# Mutations in a minibinder against a Paenibacillus response regulator

The target was a response regulator from Paenibacillus, possibly a single domain of the protein.

Target sequence: MLVLKKKLLIVDDQYAIRKLLEEMFRSEDYETFEACNGEQALQLLDQEAPDLVLLDMKMPGLSGLELIDMIGQRERKTIVVVITAYKELELVQRTNQFEPTMEFAKPFDIYEVKDAVRDLLHMDAVVI

Starting binder sequence: RPPPRGIPRSTRARILDLARSGDLNEAIRQALRSYRDEGASFEYVKNFVLQLVVTTGQEDKLDAATRRLVEAVRADDKDEVLRRLDALQ

The predicted pose of the binder on its target:
Amino acid sequence: MLVLKKKLLIVDDQYAIRKLLEEMFRSEDYETFEACNGEQALQLLDQEAPDLVLLDMKMPGLSGLELIDMIGQRERKTIVVVITAYKELELVQRTNQFEPTMEFAKPFDIYEVKDAVRDLLHMDAVVI
Amino acid sequence: RPPPRGIPRSTRARILDLARSGDLNEAIRQALRSYRDEGASFEYVKNFVLQLVVTTGQEDKLDAATRRLVEAVRADDKDEVLRRLDALQ
Repeated sequence: MLVLKKKLLIVDDQYAIRKLLEEMFRSEDYETFEACNGEQALQLLDQEAPDLVLLDMKMPGLSGLELIDMIGQRERKTIVVVITAYKELELVQRTNQFEPTMEFAKPFDIYEVKDAVRDLLHMDAVVI
Repeated sequence: RPPPRGIPRSTRARILDLARSGDLNEAIRQALRSYRDEGASFEYVKNFVLQLVVTTGQEDKLDAATRRLVEAVRADDKDEVLRRLDALQ
């Protein structure tokens, strides 16, 4: 039986950030999909059923907060990891009905994000 | 294995302070010096520098020397990065 790759959806309106994240996860273990706005993200959620979403909170149009709630309302459970600008962390309270699984600030530590994604997806990269 | 070496915490804090105060040229240079002088991995520093550039939106405001450093970083040209850092003294 073939081992299926984990599907990651990257949602960020900044092309350079999407490329950095895509390059971070380029491997046999991951298949990545990219969305530059919330509408594209919703389409890919339906079409590809990603295992995890890497999501920027600040986007034109549908906000990251709105997207988190829409993801959480779906029957399929999708892990949500927020990566957001440093200044957005000044917001003390989130009013979402659904909370992201984890949050990182930009500039993020690439190794911390990679390790977190692997752990959240329960991937065993090392076999004893 | 052990994770690749990152930028030391005190150095990273100083770099972020420089970026917040509007001195992006120096923030980038100090990040690259962490690769040269403090054992930070190039992959870590490359990602950190490129995120600084994108997050601030101020790449067009970099001085010429720093712009050439960023171009070398994008090209994965470690030798050019080191050469240009040394030229800046």

All structures and effects on binding described here were computed rather than measured.

## L52K

The L52K variant underperformed the starting design in silico. L52, in the binder's third helix, had only grazed target P107, and with lysine there the complex could not be modelled with confidence. A charge may be poorly tolerated at this hydrophobic position, although no reliable structure showed why.

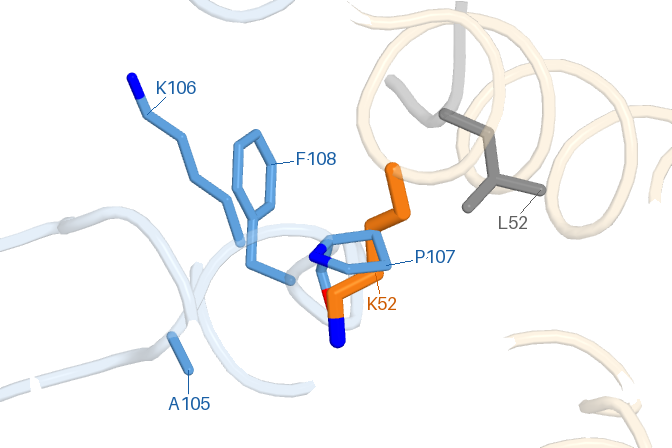
L52K laid onto the earlier design's pose near target residues A105 to F108, with the old side chain in gray, the new one in orange and the target's residues in blue. Throughout, dashed lines are the polar contacts of just the one model drawn; a bond that most other predictions lack is treated as absent in the text.

## Y44F

Y44F was predicted to impair binding. In the starting design, this tyrosine of the third helix hydrogen-bonded to target D109 and lay against both D109 and Y111. The variant gave no reliable pose. Since phenylalanine keeps the ring and lacks only the hydroxyl, the hydrogen bond was probably important in positioning the binder.

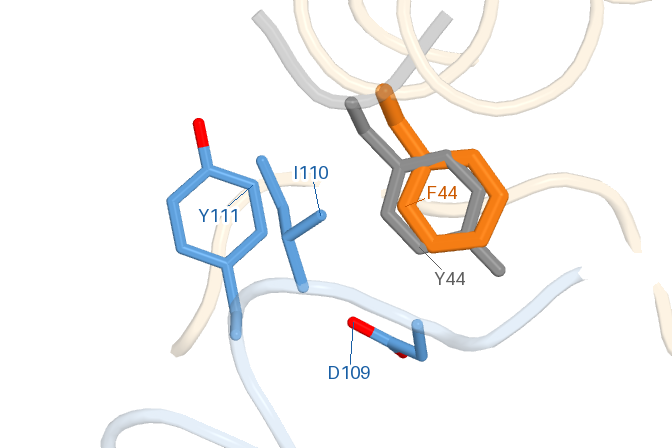
Y44F beside target D109, I110 and Y111.

## R5P

Predicted binding was improved by R5P, which became the best design so far. R5, in the binder's N-terminal loop, had made no lasting contact with the target. The proline touched target Y111 only lightly, but binder P3 now also rested against that tyrosine. Proline restricts the backbone and may have held the loop in a shape suited to the aromatic ring.

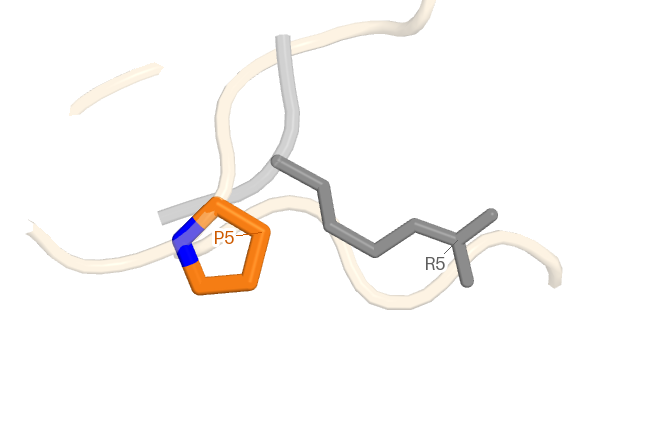
R5P, with no target residue near enough to be drawn.

## F48W

Added to the R5P design, F48W gave a poorer predicted binder. F48, in the third helix, had rested against target P107, a favorable pairing of an aromatic ring with proline. No trustworthy pose emerged with tryptophan, whose larger ring may not have fitted the same space.

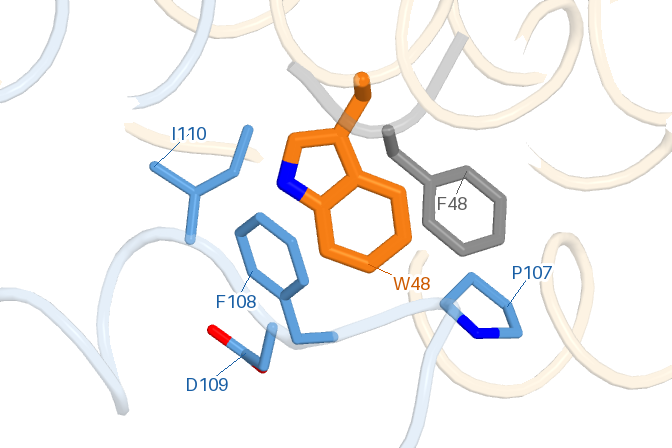
F48W near target P107, F108, D109 and I110.

## L16F

L16F was expected to hurt binding. Both leucine and phenylalanine at this position in the first helix contacted target P107, but the pose shifted. Binder S41 lost its hydrogen bond to target Y111, and binder E43 lost its packing against target I110 and its salt bridge with K114. The extra bulk seems to have preserved the local contact at the cost of more distant ones.

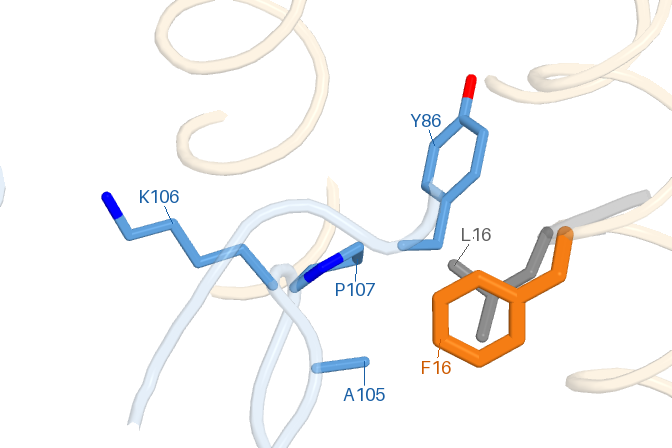
L16F near target Y86, A105, K106 and P107, with the old binder laid onto the new pose.

## P3H

The P3H variant far outperformed the R5P design in silico and replaced it as the best design so far. Proline at this loop position had contacted only target Y111. Histidine kept that contact and also reached target D115, lying against it and forming a hydrogen bond. An imidazole can both pack with an aromatic ring and donate a hydrogen bond to a carboxylate, which probably outweighed the loss of binder E43's hydrogen bond to Y111.

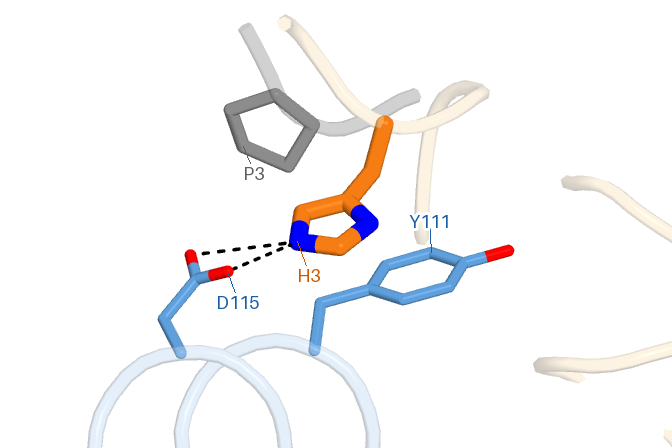
P3H with target Y111 and D115.

## F48W again

Tested now on the P3H/R5P design, F48W greatly reduced predicted binding. This time a pose was obtained, in which tryptophan contacted target P107 as phenylalanine had. However, binder R12 lost its hydrogen bond to the backbone of that proline, suggesting that the larger ring disturbed the arrangement around it.

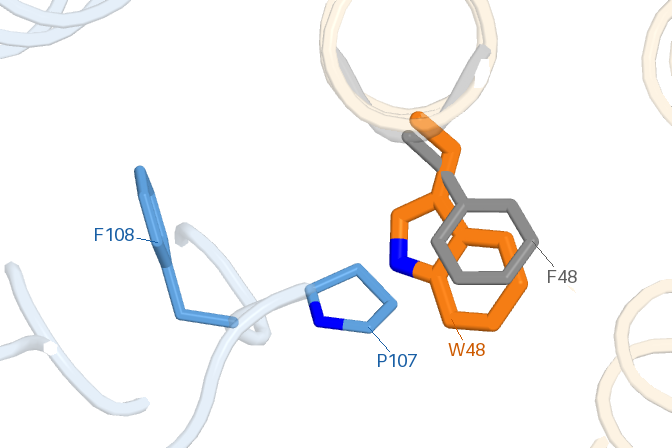
F48W beside target P107 and F108.

## H3D

H3D produced a much poorer predicted binder. Aspartate still touched target Y111, but it replaced the histidine's hydrogen bond to target D115 with a close approach of like charges, which probably repelled each other. The pose shifted, and binder V54 gained a backbone hydrogen bond to target Q14. Meanwhile, binder R12 and S41 lost their hydrogen bonds to target P107 and Y111, respectively, and binder E43 left target I110.

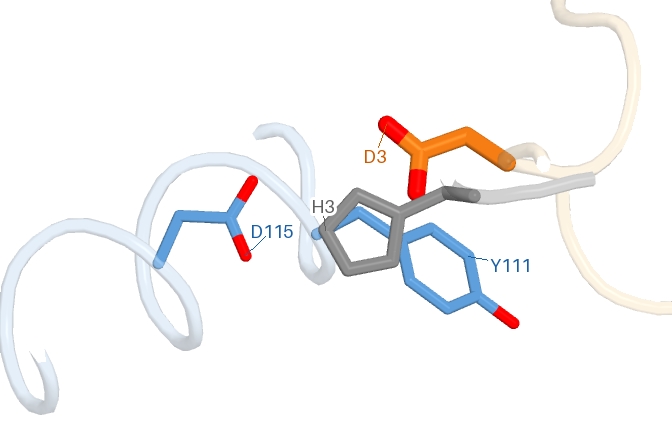
H3D with target Y111 and D115.

## E43Q

E43Q was predicted to impair binding severely. E43, in the third helix, had lain against target I110 and formed a salt bridge with K114, whereas glutamine merely brushed I110. The side chains are nearly the same size, so the loss of negative charge near the target's lysine was the likely cause.

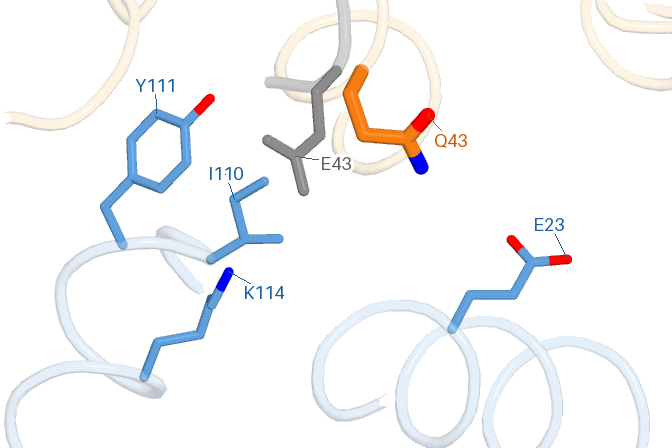
E43Q among target E23, I110, Y111 and K114.

## L52V

The L52V variant underperformed by a wide margin in silico. Leucine's marginal contact with target P107 disappeared with the shorter valine, but so small a change at the interface hardly explains the result. Valine is less favorable in helices, and leucine may have been supporting the binder's own fold, which would also fit the outcome of L52K.

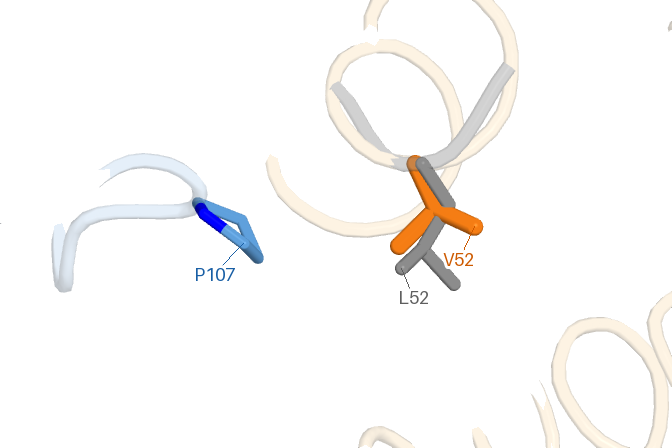
L52V near target P107.

## N47D

Predicted binding fell sharply with N47D. Like asparagine, aspartate in the third helix lay against target I110, but the pose moved. Binder Q51 gained contact with target L20, and binder V54 a backbone hydrogen bond to target Q14. The hydrogen bonds of binder R12 and S41 were lost, as was the contact of binder E43 with I110. Placing a carboxylate against a hydrophobic surface is costly and may have driven the rearrangement.

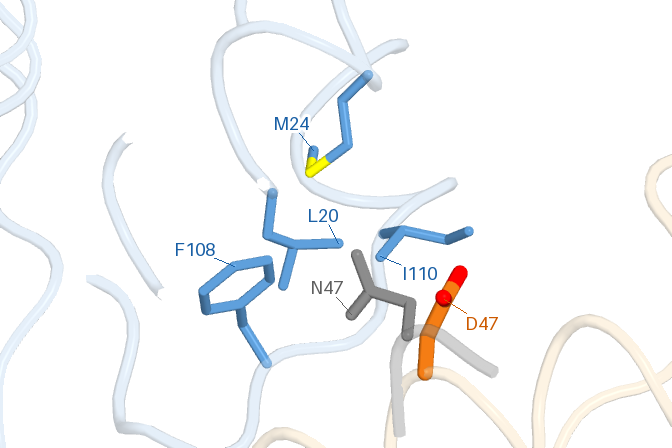
N47D among target L20, M24, F108 and I110.

## Y44E

Y44E was expected to hurt binding considerably. The tyrosine had spanned target D109, I110 and Y111 and hydrogen-bonded to D109, while glutamate contacted and hydrogen-bonded to Y111 alone. In the shifted pose, binder R12 gained a salt bridge with D109 and packing against D109 and Y111, but binder H3 lost its hold on Y111 and D115. Together with Y44F, this suggested that the site favors a ring that can also donate a hydrogen bond.

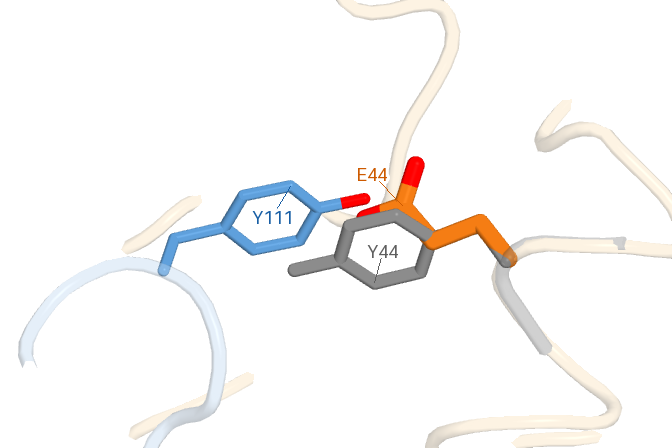
Y44E beside target Y111, with the old binder laid onto the new pose.

## S41T

The S41T variant was a poorer predicted binder than the best design so far. Threonine, in the loop before the third helix, kept the serine's hydrogen bond to target Y111. Elsewhere, binder R12 exchanged its hydrogen bond to the backbone of target P107 for a salt bridge with D109. That may have been a poor trade, although the contacts did not show how an added methyl group caused it.

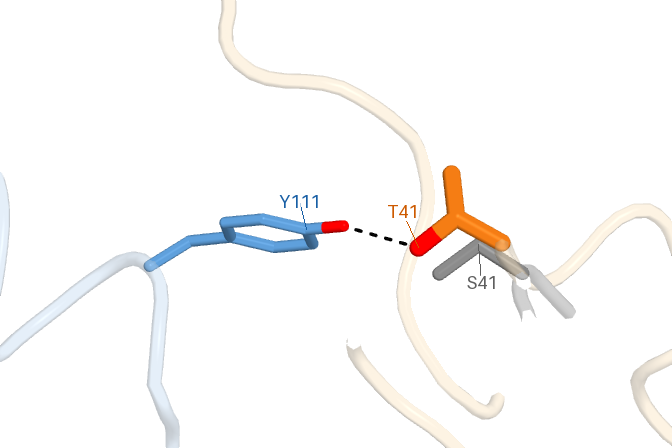
S41T beside target Y111.

## R12H

R12H strongly reduced predicted binding. From the first helix, arginine had reached the backbone of target P107 and hydrogen-bonded to it, whereas histidine made no persistent contact with the target. It was probably too short to bring a donor to the backbone carbonyl.

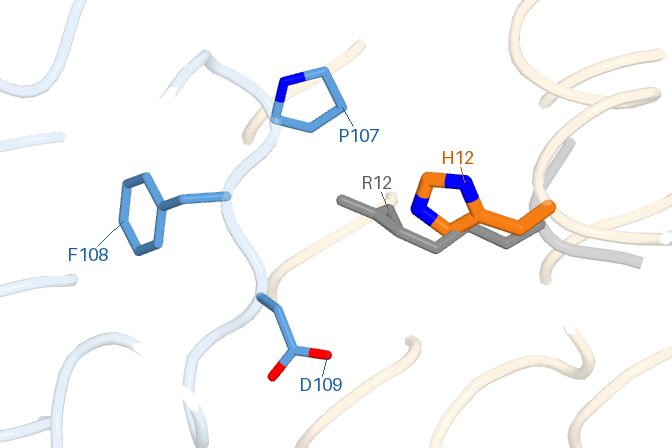
R12H near target P107, F108 and D109.

## K46R

K46R was predicted to improve binding and was carried forward, making P3H/R5P/K46R the best design so far. Lysine at this position in the third helix had only skimmed target E23, while arginine formed a salt bridge with it. Binder E43 also regained its hydrogen bond to target Y111. With the charge unchanged, the benefit plausibly came from arginine's longer reach and a guanidinium group well shaped to pair with a carboxylate.

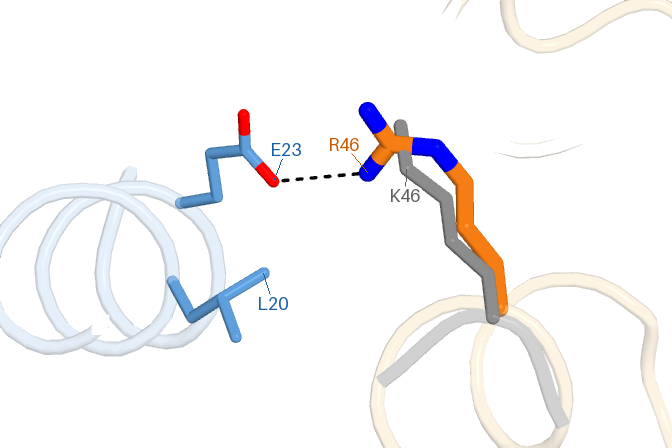
K46R with target L20 and E23.

## E43D

Predicted binding was essentially unchanged by E43D, and glutamate was retained. Aspartate made only faint contact with target I110 and lacked both the hydrogen bond to Y111 and the salt bridge with K114, so the contacts did not explain why it was tolerated. The contrast with E43Q suggested that negative charge near K114 mattered more than a direct bridge. However, only E43D was tested with R46 present, which may have cushioned the loss.

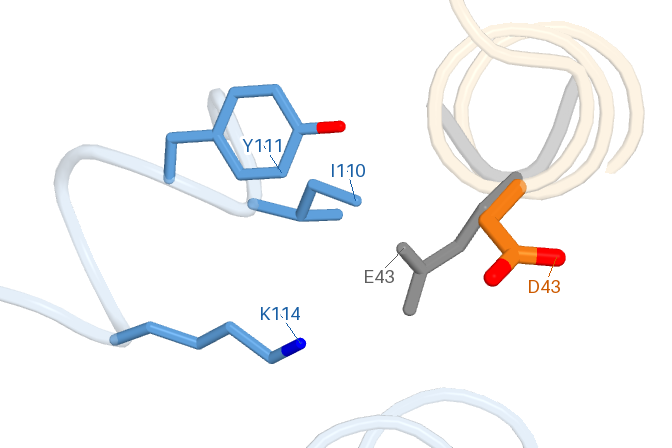
E43D near target I110, Y111 and K114.

## R12A

The R12A variant underperformed the best design so far in silico. Alanine, like histidine before it, had no stable contact with the target and could not replace the hydrogen bond to the backbone of target P107. That both substitutions lowered predicted binding supported a need for a long hydrogen-bond donor here.

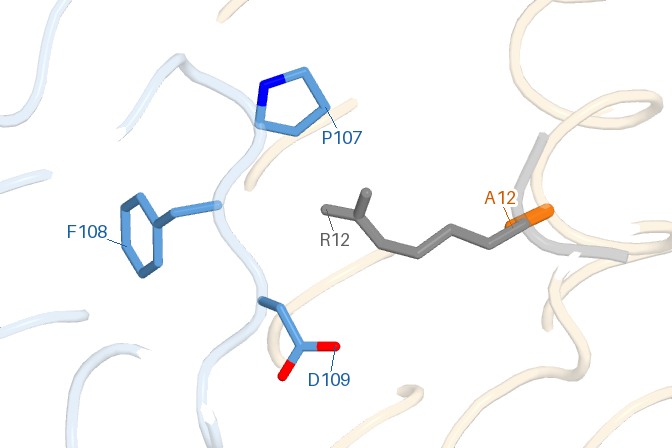
R12A near target P107, F108 and D109.

## L50I

L50I was expected neither to help nor to hurt appreciably, and it was not adopted. Isoleucine in the third helix lay against target L20, as leucine had. Binder N47 gained contact with L20 and binder V54 with target Q14, without a clear predicted benefit. This hydrophobic patch appeared to accept either isomer.

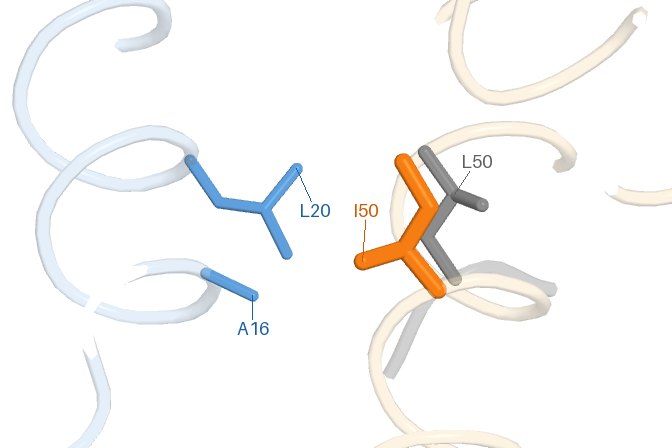
L50I beside target A16 and L20.

## The final design

The best design overall was P3H/R5P/K46R. It was a far better predicted binder than the starting design, and its interface was modelled with confidence.

Final binder sequence: RPHPPGIPRSTRARILDLARSGDLNEAIRQALRSYRDEGASFEYVRNFVLQLVVTTGQEDKLDAATRRLVEAVRADDKDEVLRRLDALQ

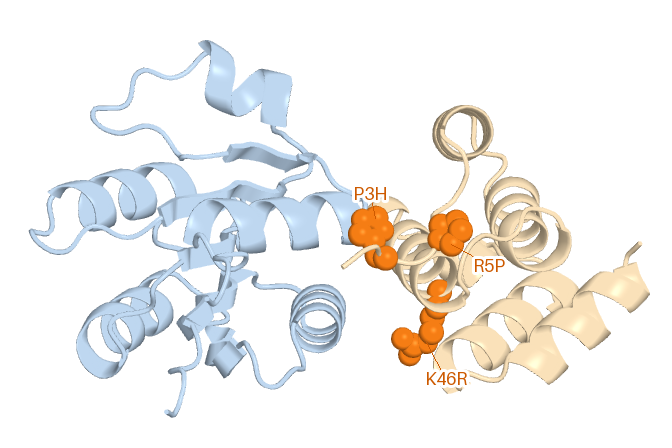
The whole final complex, with the target in pale blue, the binder in pale orange and the side chains that differ from the start as orange spheres.

## What the target wants from a binder

The predictions favored a binder that covered the target's P107 to Y111 segment with closely fitted side chains. Around target P107, they preferred binder L16 and F48 to larger aromatic residues, and arginine at position 12 to reach the backbone. Binder Y44 supplied both a ring and a donor for target D109, while the small S41 hydrogen-bonded to target Y111. Against target I110, binder position 47 did better with a neutral amide than with an acid.

The predicted gains came at the margins of this patch: histidine at binder position 3 for target Y111 and D115, proline at position 5 to shape that loop, and arginine at position 46 for target E23. An acidic residue appeared to suit position 43, near target K114. Position 50 accepted leucine or isoleucine against target L20, whereas leucine was preferred at position 52 despite its minimal contact. Binder Q51 contacted target P107 and F108 and hydrogen-bonded to the F108 backbone, V54 met target A16 and I17, and T55 met target K106, but these positions were never varied.

The predictions disfavored extra bulk near target P107, acidic residues at binder positions 3, 44 and 47, and loss of the donors at positions 12 and 44. New contacts did not make up for these changes when they came with a shifted pose that broke established hydrogen bonds.